# Nanobody replacements against a predicted nucleotidyltransferase

The target is a predicted nucleotidyltransferase from Gammaproteobacteria, or possibly one domain of it: MSEQDPVLAKIVELGAADGQLDVVWLYGSRAKGAHAESSDYDLAVAFRDAVEPPLERRLRPELLAQQWADSLGLADDMLSIVDINHAPLPLAMAVIRTGRAIWVRSPLRLAREENRITSMWELDYLYHQRHYGVS

The starting binder is a nanobody (VHH): QVQLQESGGGLVQAGGSLRLSCAASGRTDSIEDFGWFRQAPGTEREFVAAIDRKTESTYYADSVKGRFTISIDKAKNTVYLQMNSLKPEDTAVYYCAAFGPVTEGYRYSYWGQGTQVTVSS

The site is largely helical, with exposed Leu55, Leu59 and Leu63 among charged residues such as Arg58, Glu62 and Asp70, plus a strand carrying Val82. Numbering is sequential along each chain, not by an antibody scheme.

All structures and binding effects here are computed, not measured, and may be mistaken. Each variant is made from and compared with the template, the best design so far.

## 1. p.Ser57Lys and p.Thr58Asn

The binder's Ser57 and Thr58, in CDR2, only graze target Leu55. Predicted affinity falls sharply, and no reliable complex is modelled. Such light contacts don't explain the loss, though a disturbed CDR2 conformation might.

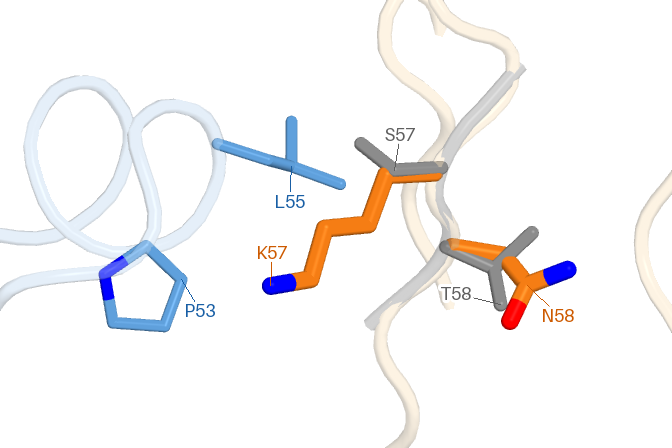
p.Ser57Lys and p.Thr58Asn on the template's pose near target Pro53 and Leu55, with old side chains gray, new ones orange and target residues blue. Throughout, dashed lines are the polar contacts of just the one model drawn; the text counts only contacts that most of the models share.

## 2. p.Val102Pro and p.Tyr108His

In CDR3, Val102 rests against target Val82, while Tyr108 has no lasting contact. The pair is predicted to strengthen binding and becomes the template.

Pro102 keeps the Val82 contact, and His108 hydrogen-bonds to target Glu62. Binder Phe99 gains target Leu59, while binder Glu44 leaves target Asp70. Proline may stiffen the loop while histidine anchors it, but their contributions can't be separated.

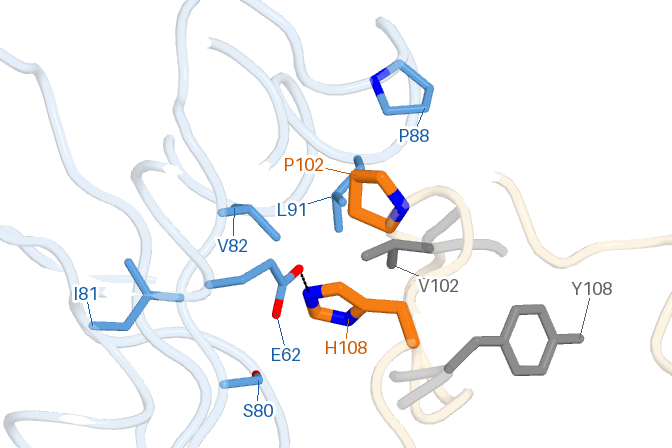
p.Val102Pro and p.Tyr108His with target Glu62, Val82 and their neighbours.

## 3. p.Ser57Phe and p.Thr58Leu

The two small CDR2 residues skimming target Leu55 now become large and hydrophobic. The modelled interaction gets much weaker, with no dependable pose. Since polar and greasy pairs fare alike, the loop may need its original small residues for shape.

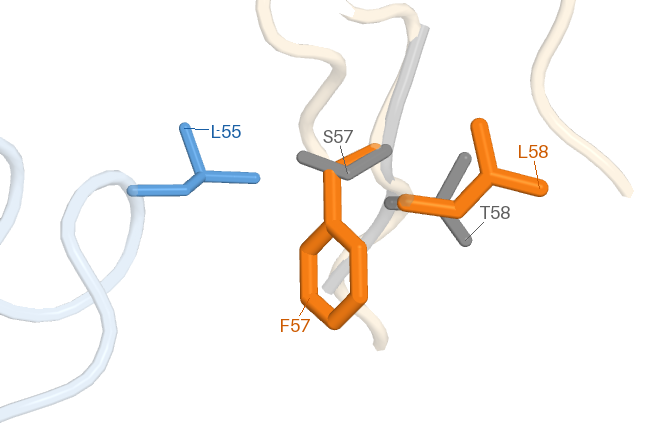
p.Ser57Phe and p.Thr58Leu laid onto the template's pose beside target Leu55.

## 4. p.Thr58Ile

Here binder Thr58, at the fringe of target Leu55, changes alone. The variant is predicted to bind more weakly. Ile58 makes the same marginal contact, so the extra hydrocarbon buys no packing. Threonine's size or hydroxyl may suit the nanobody's own structure.

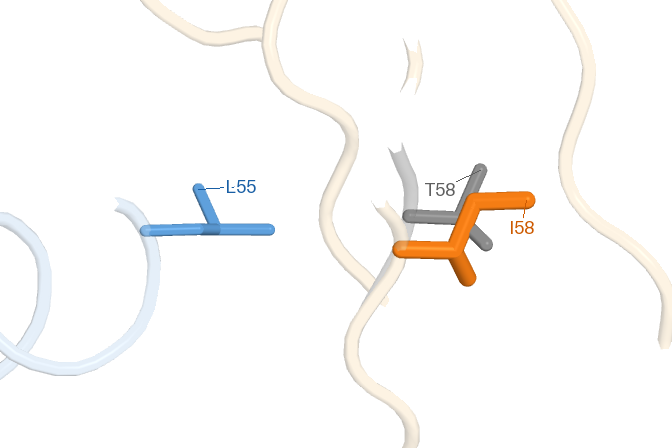
p.Thr58Ile beside target Leu55.

## 5. p.Asp52Met and p.Ser109Thr

Binder Asp52 forms a salt bridge with target Arg58, and Ser109 brushes target Glu62. This variant is far inferior by the score and has no trustworthy pose. Methionine cannot pair with arginine's charge, which is the likelier cause, although Thr109 could contribute.

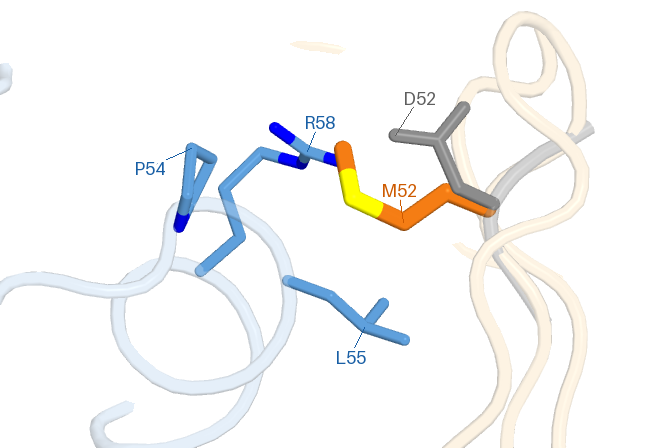
p.Asp52Met placed on the template's pose near target Pro54, Leu55 and Arg58.

## 6. p.Ala50Val and p.Thr58Val

Binder Ala50 nestles against target Leu55 and Leu59, while Thr58 hardly reaches Leu55. Predicted affinity falls steeply, and the placement becomes uncertain. Valine may be too bulky where alanine fits, but replacing Thr58 is already suspect, so neither can take the whole blame.

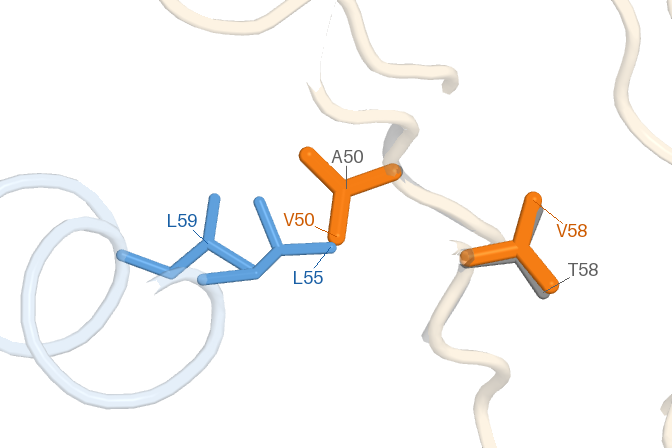
p.Ala50Val and p.Thr58Val on the template's pose with target Leu55 and Leu59.

## 7. p.Phe99Leu and p.Arg107Asp

In CDR3, Phe99 lies against target Leu59 and Glu62, and Arg107 forms a salt bridge with target Asp77. The replacements are predicted to weaken binding greatly.

The nanobody docks differently, with Leu99 on target Leu55, Arg58 and Leu59, and Asp107 paired with Arg58. Losing the ring and reversing a charge near Asp77 could each undermine the original arrangement.

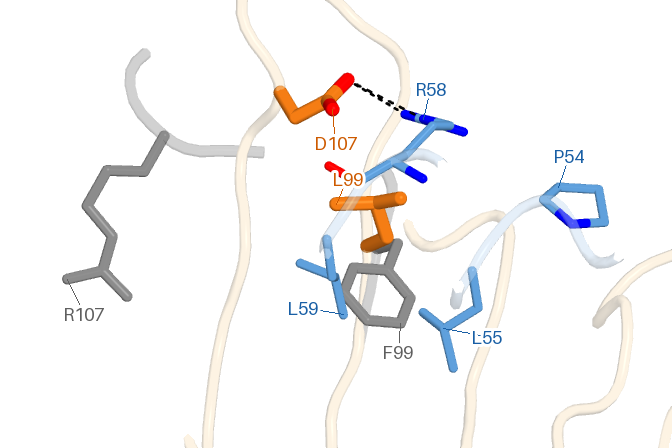
p.Phe99Leu and p.Arg107Asp near target Leu55, Arg58 and Leu59, with the template laid onto the new pose.

## 8. p.Pro102Val and p.His108Ile

Binder Pro102 contacts target Val82, and His108 hydrogen-bonds to target Glu62. With valine restored and isoleucine introduced, the modelled interaction gets weaker.

Val102 only skims target Val82, Pro88 and Leu91, and Ile108 finds no stable partner. Binder Glu44 and Arg107 pick up contacts with target Asp70 and Glu62, respectively, which apparently don't make up for the looser packing and missing hydrogen bond.

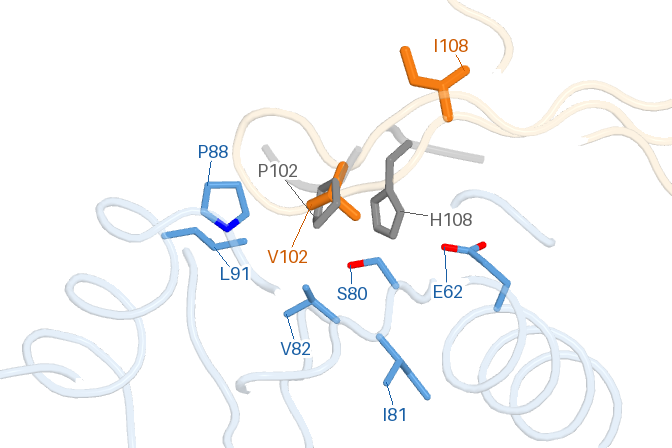
p.Pro102Val and p.His108Ile with target Glu62, Val82, Pro88 and Leu91.

## 9. p.Tyr59Ser

Binder Tyr59 spreads across target Leu55, Glu56 and Leu59. Predicted affinity is essentially unchanged, and the template keeps tyrosine. Ser59 hydrogen-bonds to Glu56, while binder Phe37 loses target Gln66. The new polar contact may offset the lost packing.

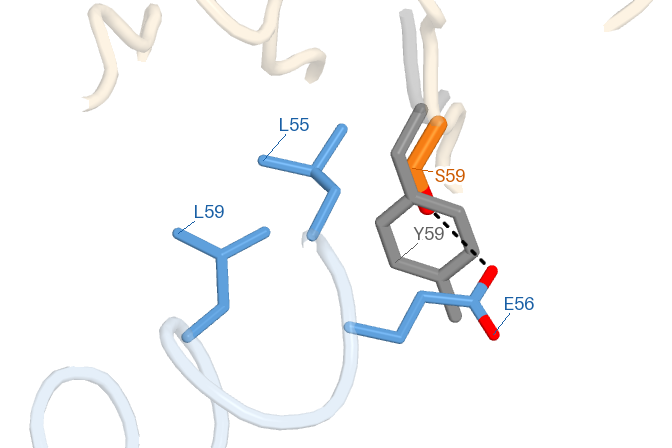
p.Tyr59Ser with target Leu55, Glu56 and Leu59.

## 10. p.Phe99Asp and p.Ser109Ala

Binder Phe99 covers target Leu59 and Glu62, with Ser109 just touching Glu62. The variant is predicted to bind far more weakly.

In a changed pose, Asp99 contacts target Leu55 and forms a salt bridge with Arg58, while Ala109 grazes Leu59 and Glu62. A carboxylate is probably a poor substitute for a ring lying between a leucine and another acid.

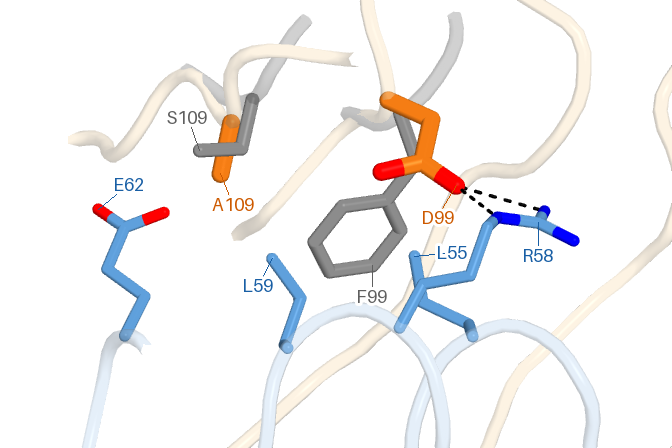
p.Phe99Asp and p.Ser109Ala near target Leu55, Arg58, Leu59 and Glu62, with the template superposed on the new pose.

## 11. p.Glu32Asn

Glu32 in CDR1 forms a salt bridge with target Arg58 in the starting design, but scarcely meets it in the current template. Predicted affinity rises, and Asn32 is carried forward.

The shorter, neutral side chain settles against Arg58. Binder Asp33 and Asp52 already pair with that arginine, so a close fit may be worth more than another acid.

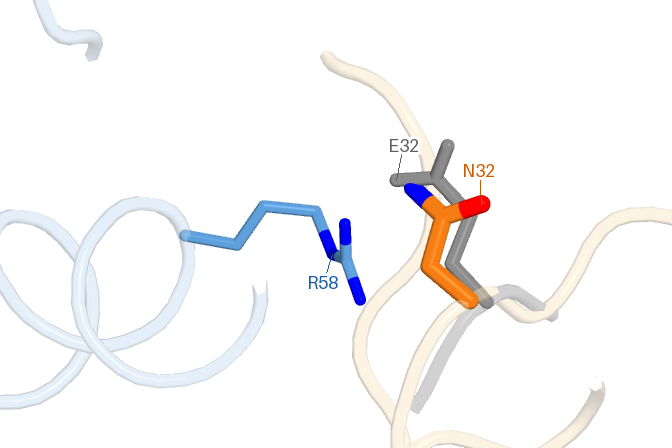
p.Glu32Asn beside target Arg58.

## 12. p.Gly100Leu and p.Thr103Arg

In CDR3, Gly100 has no persistent target contact, and Thr103 brushes target Leu91. The variant is superior by the score, so both replacements enter the template.

Leu100 still has no partner, and Arg103 only grazes Leu91, but binder His108 now also rests on target Ser80. The benefit may be indirect, perhaps through the loop's shape.

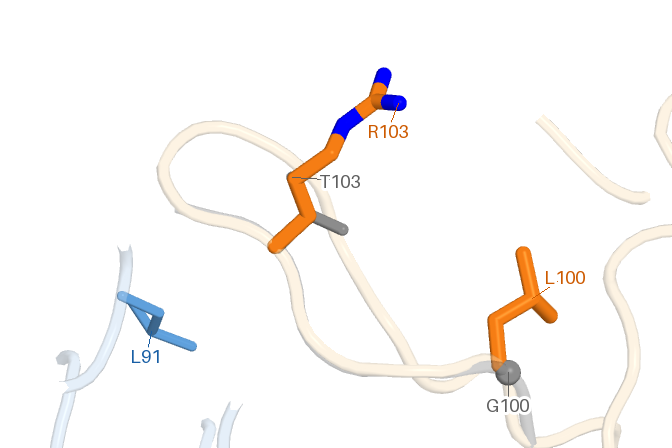
p.Thr103Arg and p.Gly100Leu near target Leu91.

## 13. p.Arg103Val

Binder Arg103 sits at the edge of target Leu91. The modelled interaction stays about the same, and the template retains arginine. Val103 touches Leu91 just as lightly. The position seems tolerant, which suggests that the previous gain doesn't depend on arginine's charge.

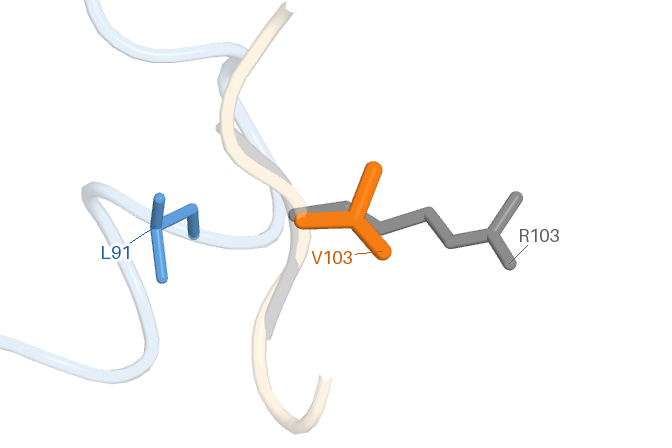
p.Arg103Val beside target Leu91.

## 14. p.Asp52Glu and p.Phe99His

Binder Asp52 pairs with target Arg58, and Phe99 sits on target Leu59 and Glu62. Although one replacement keeps the charge and the other keeps a ring, predicted affinity falls a long way.

The pose shifts, leaving Glu52 barely at target Pro54 and His99 against Arg58. Glutamate may be too long for the salt bridge, or histidine too polar for Leu59.

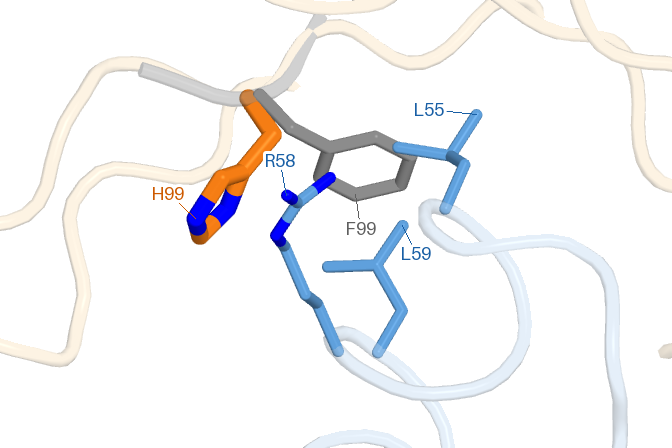
p.Phe99His near target Leu55, Arg58 and Leu59, with the template laid onto the new pose.

## 15. p.Asp52Tyr and p.His108Asn

Besides Asp52's salt bridge to target Arg58, this variant alters binder His108, which hydrogen-bonds to target Glu62 and leans on Ser80 and Val82. The combination is predicted to weaken binding severely.

Tyr52 hardly reaches Arg58, and Asn108 only skims target Glu62, Ser80 and Ile81. Binder Asp33 loses target Leu55, Phe37 loses Gln66, and Arg45 loses its backbone hydrogen bond to Gln66. Removing two polar anchors seems to loosen the wider interface.

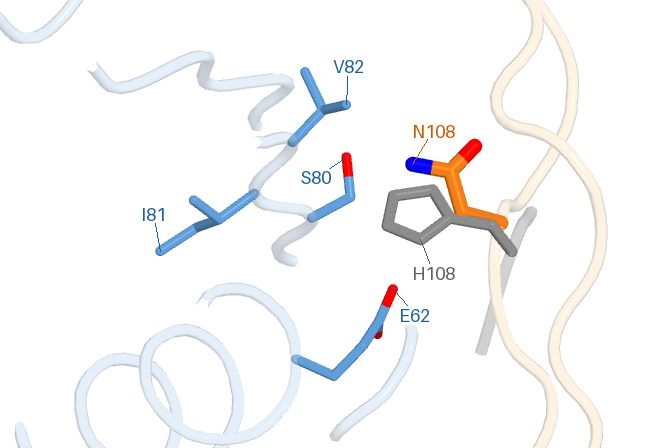
p.His108Asn with target Glu62, Ser80, Ile81 and Val82.

## 16. p.Phe99Leu and p.Arg107Tyr

Binder Phe99 contacts target Leu59 and Glu62, while Arg107 lies against target Asp77. The variant is predicted to bind much more weakly.

It adopts another pose, with Leu99 on target Leu55, Arg58 and Leu59, and Tyr107 hydrogen-bonded to Arg58. Every variant lacking Phe99 docks differently, so the ring probably helps set the orientation, though it is never replaced alone.

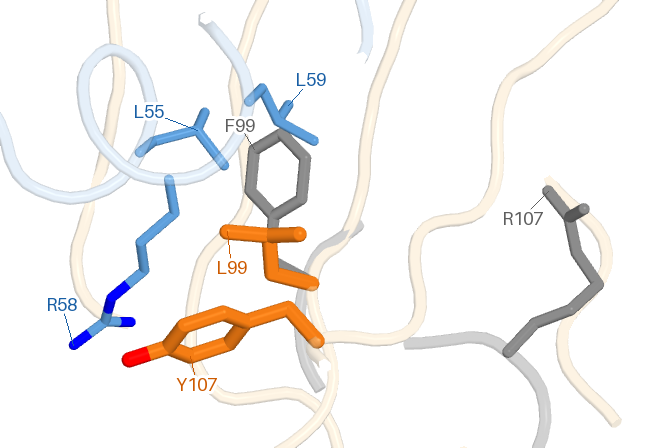
p.Phe99Leu and p.Arg107Tyr near target Leu55, Arg58 and Leu59, with the template superposed on the new pose.

## The best design and what the target wants

Variant 12 is the best overall, with a confidently modelled interface and much higher predicted affinity than the start. It carries p.Glu32Asn, p.Gly100Leu, p.Val102Pro, p.Thr103Arg and p.Tyr108His.

Final sequence: QVQLQESGGGLVQAGGSLRLSCAASGRTDSINDFGWFRQAPGTEREFVAAIDRKTESTYYADSVKGRFTISIDKAKNTVYLQMNSLKPEDTAVYYCAAFLPPREGYRHSYWGQGTQVTVSS

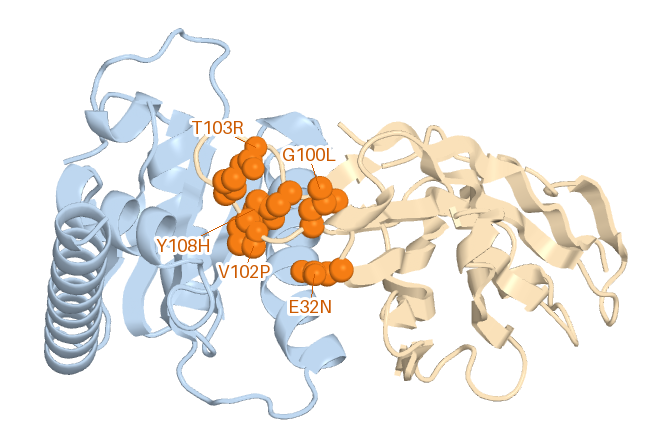
The final complex, with the target pale blue, the binder pale orange and side chains that differ from the start as orange spheres.

The predictions favor hydrophobic cover for target Leu55, Leu59 and Leu63, supplied by the binder's small Ala50 and aromatic Phe37, Phe47 and Phe99. Around target Arg58, they favor short acids at binder positions 33 and 52, with neutral Asn32 alongside.

In CDR3, the preferred arrangement puts Pro102 against target Val82, Pro88 and Leu91, and His108 where it can both hydrogen-bond to Glu62 and pack on the strand. Binder Arg107 rests on target Asp77. Framework Arg45 pairs with target Asp70 and Asp76, and binder Glu104 with target Lys32, although neither Arg45 nor Glu104 is tested by replacement.

Binder position 59 accepts serine and position 103 accepts valine with little predicted change. The predictions argue against replacing Asp52, Phe99 or Thr58, and more tentatively against enlarging Ala50 or Ser57 or changing Arg107. Of these, only Thr58 is tested alone. They also discourage trading the established pose for a new contact with target Arg58, since every variant that does so is predicted to bind far more weakly.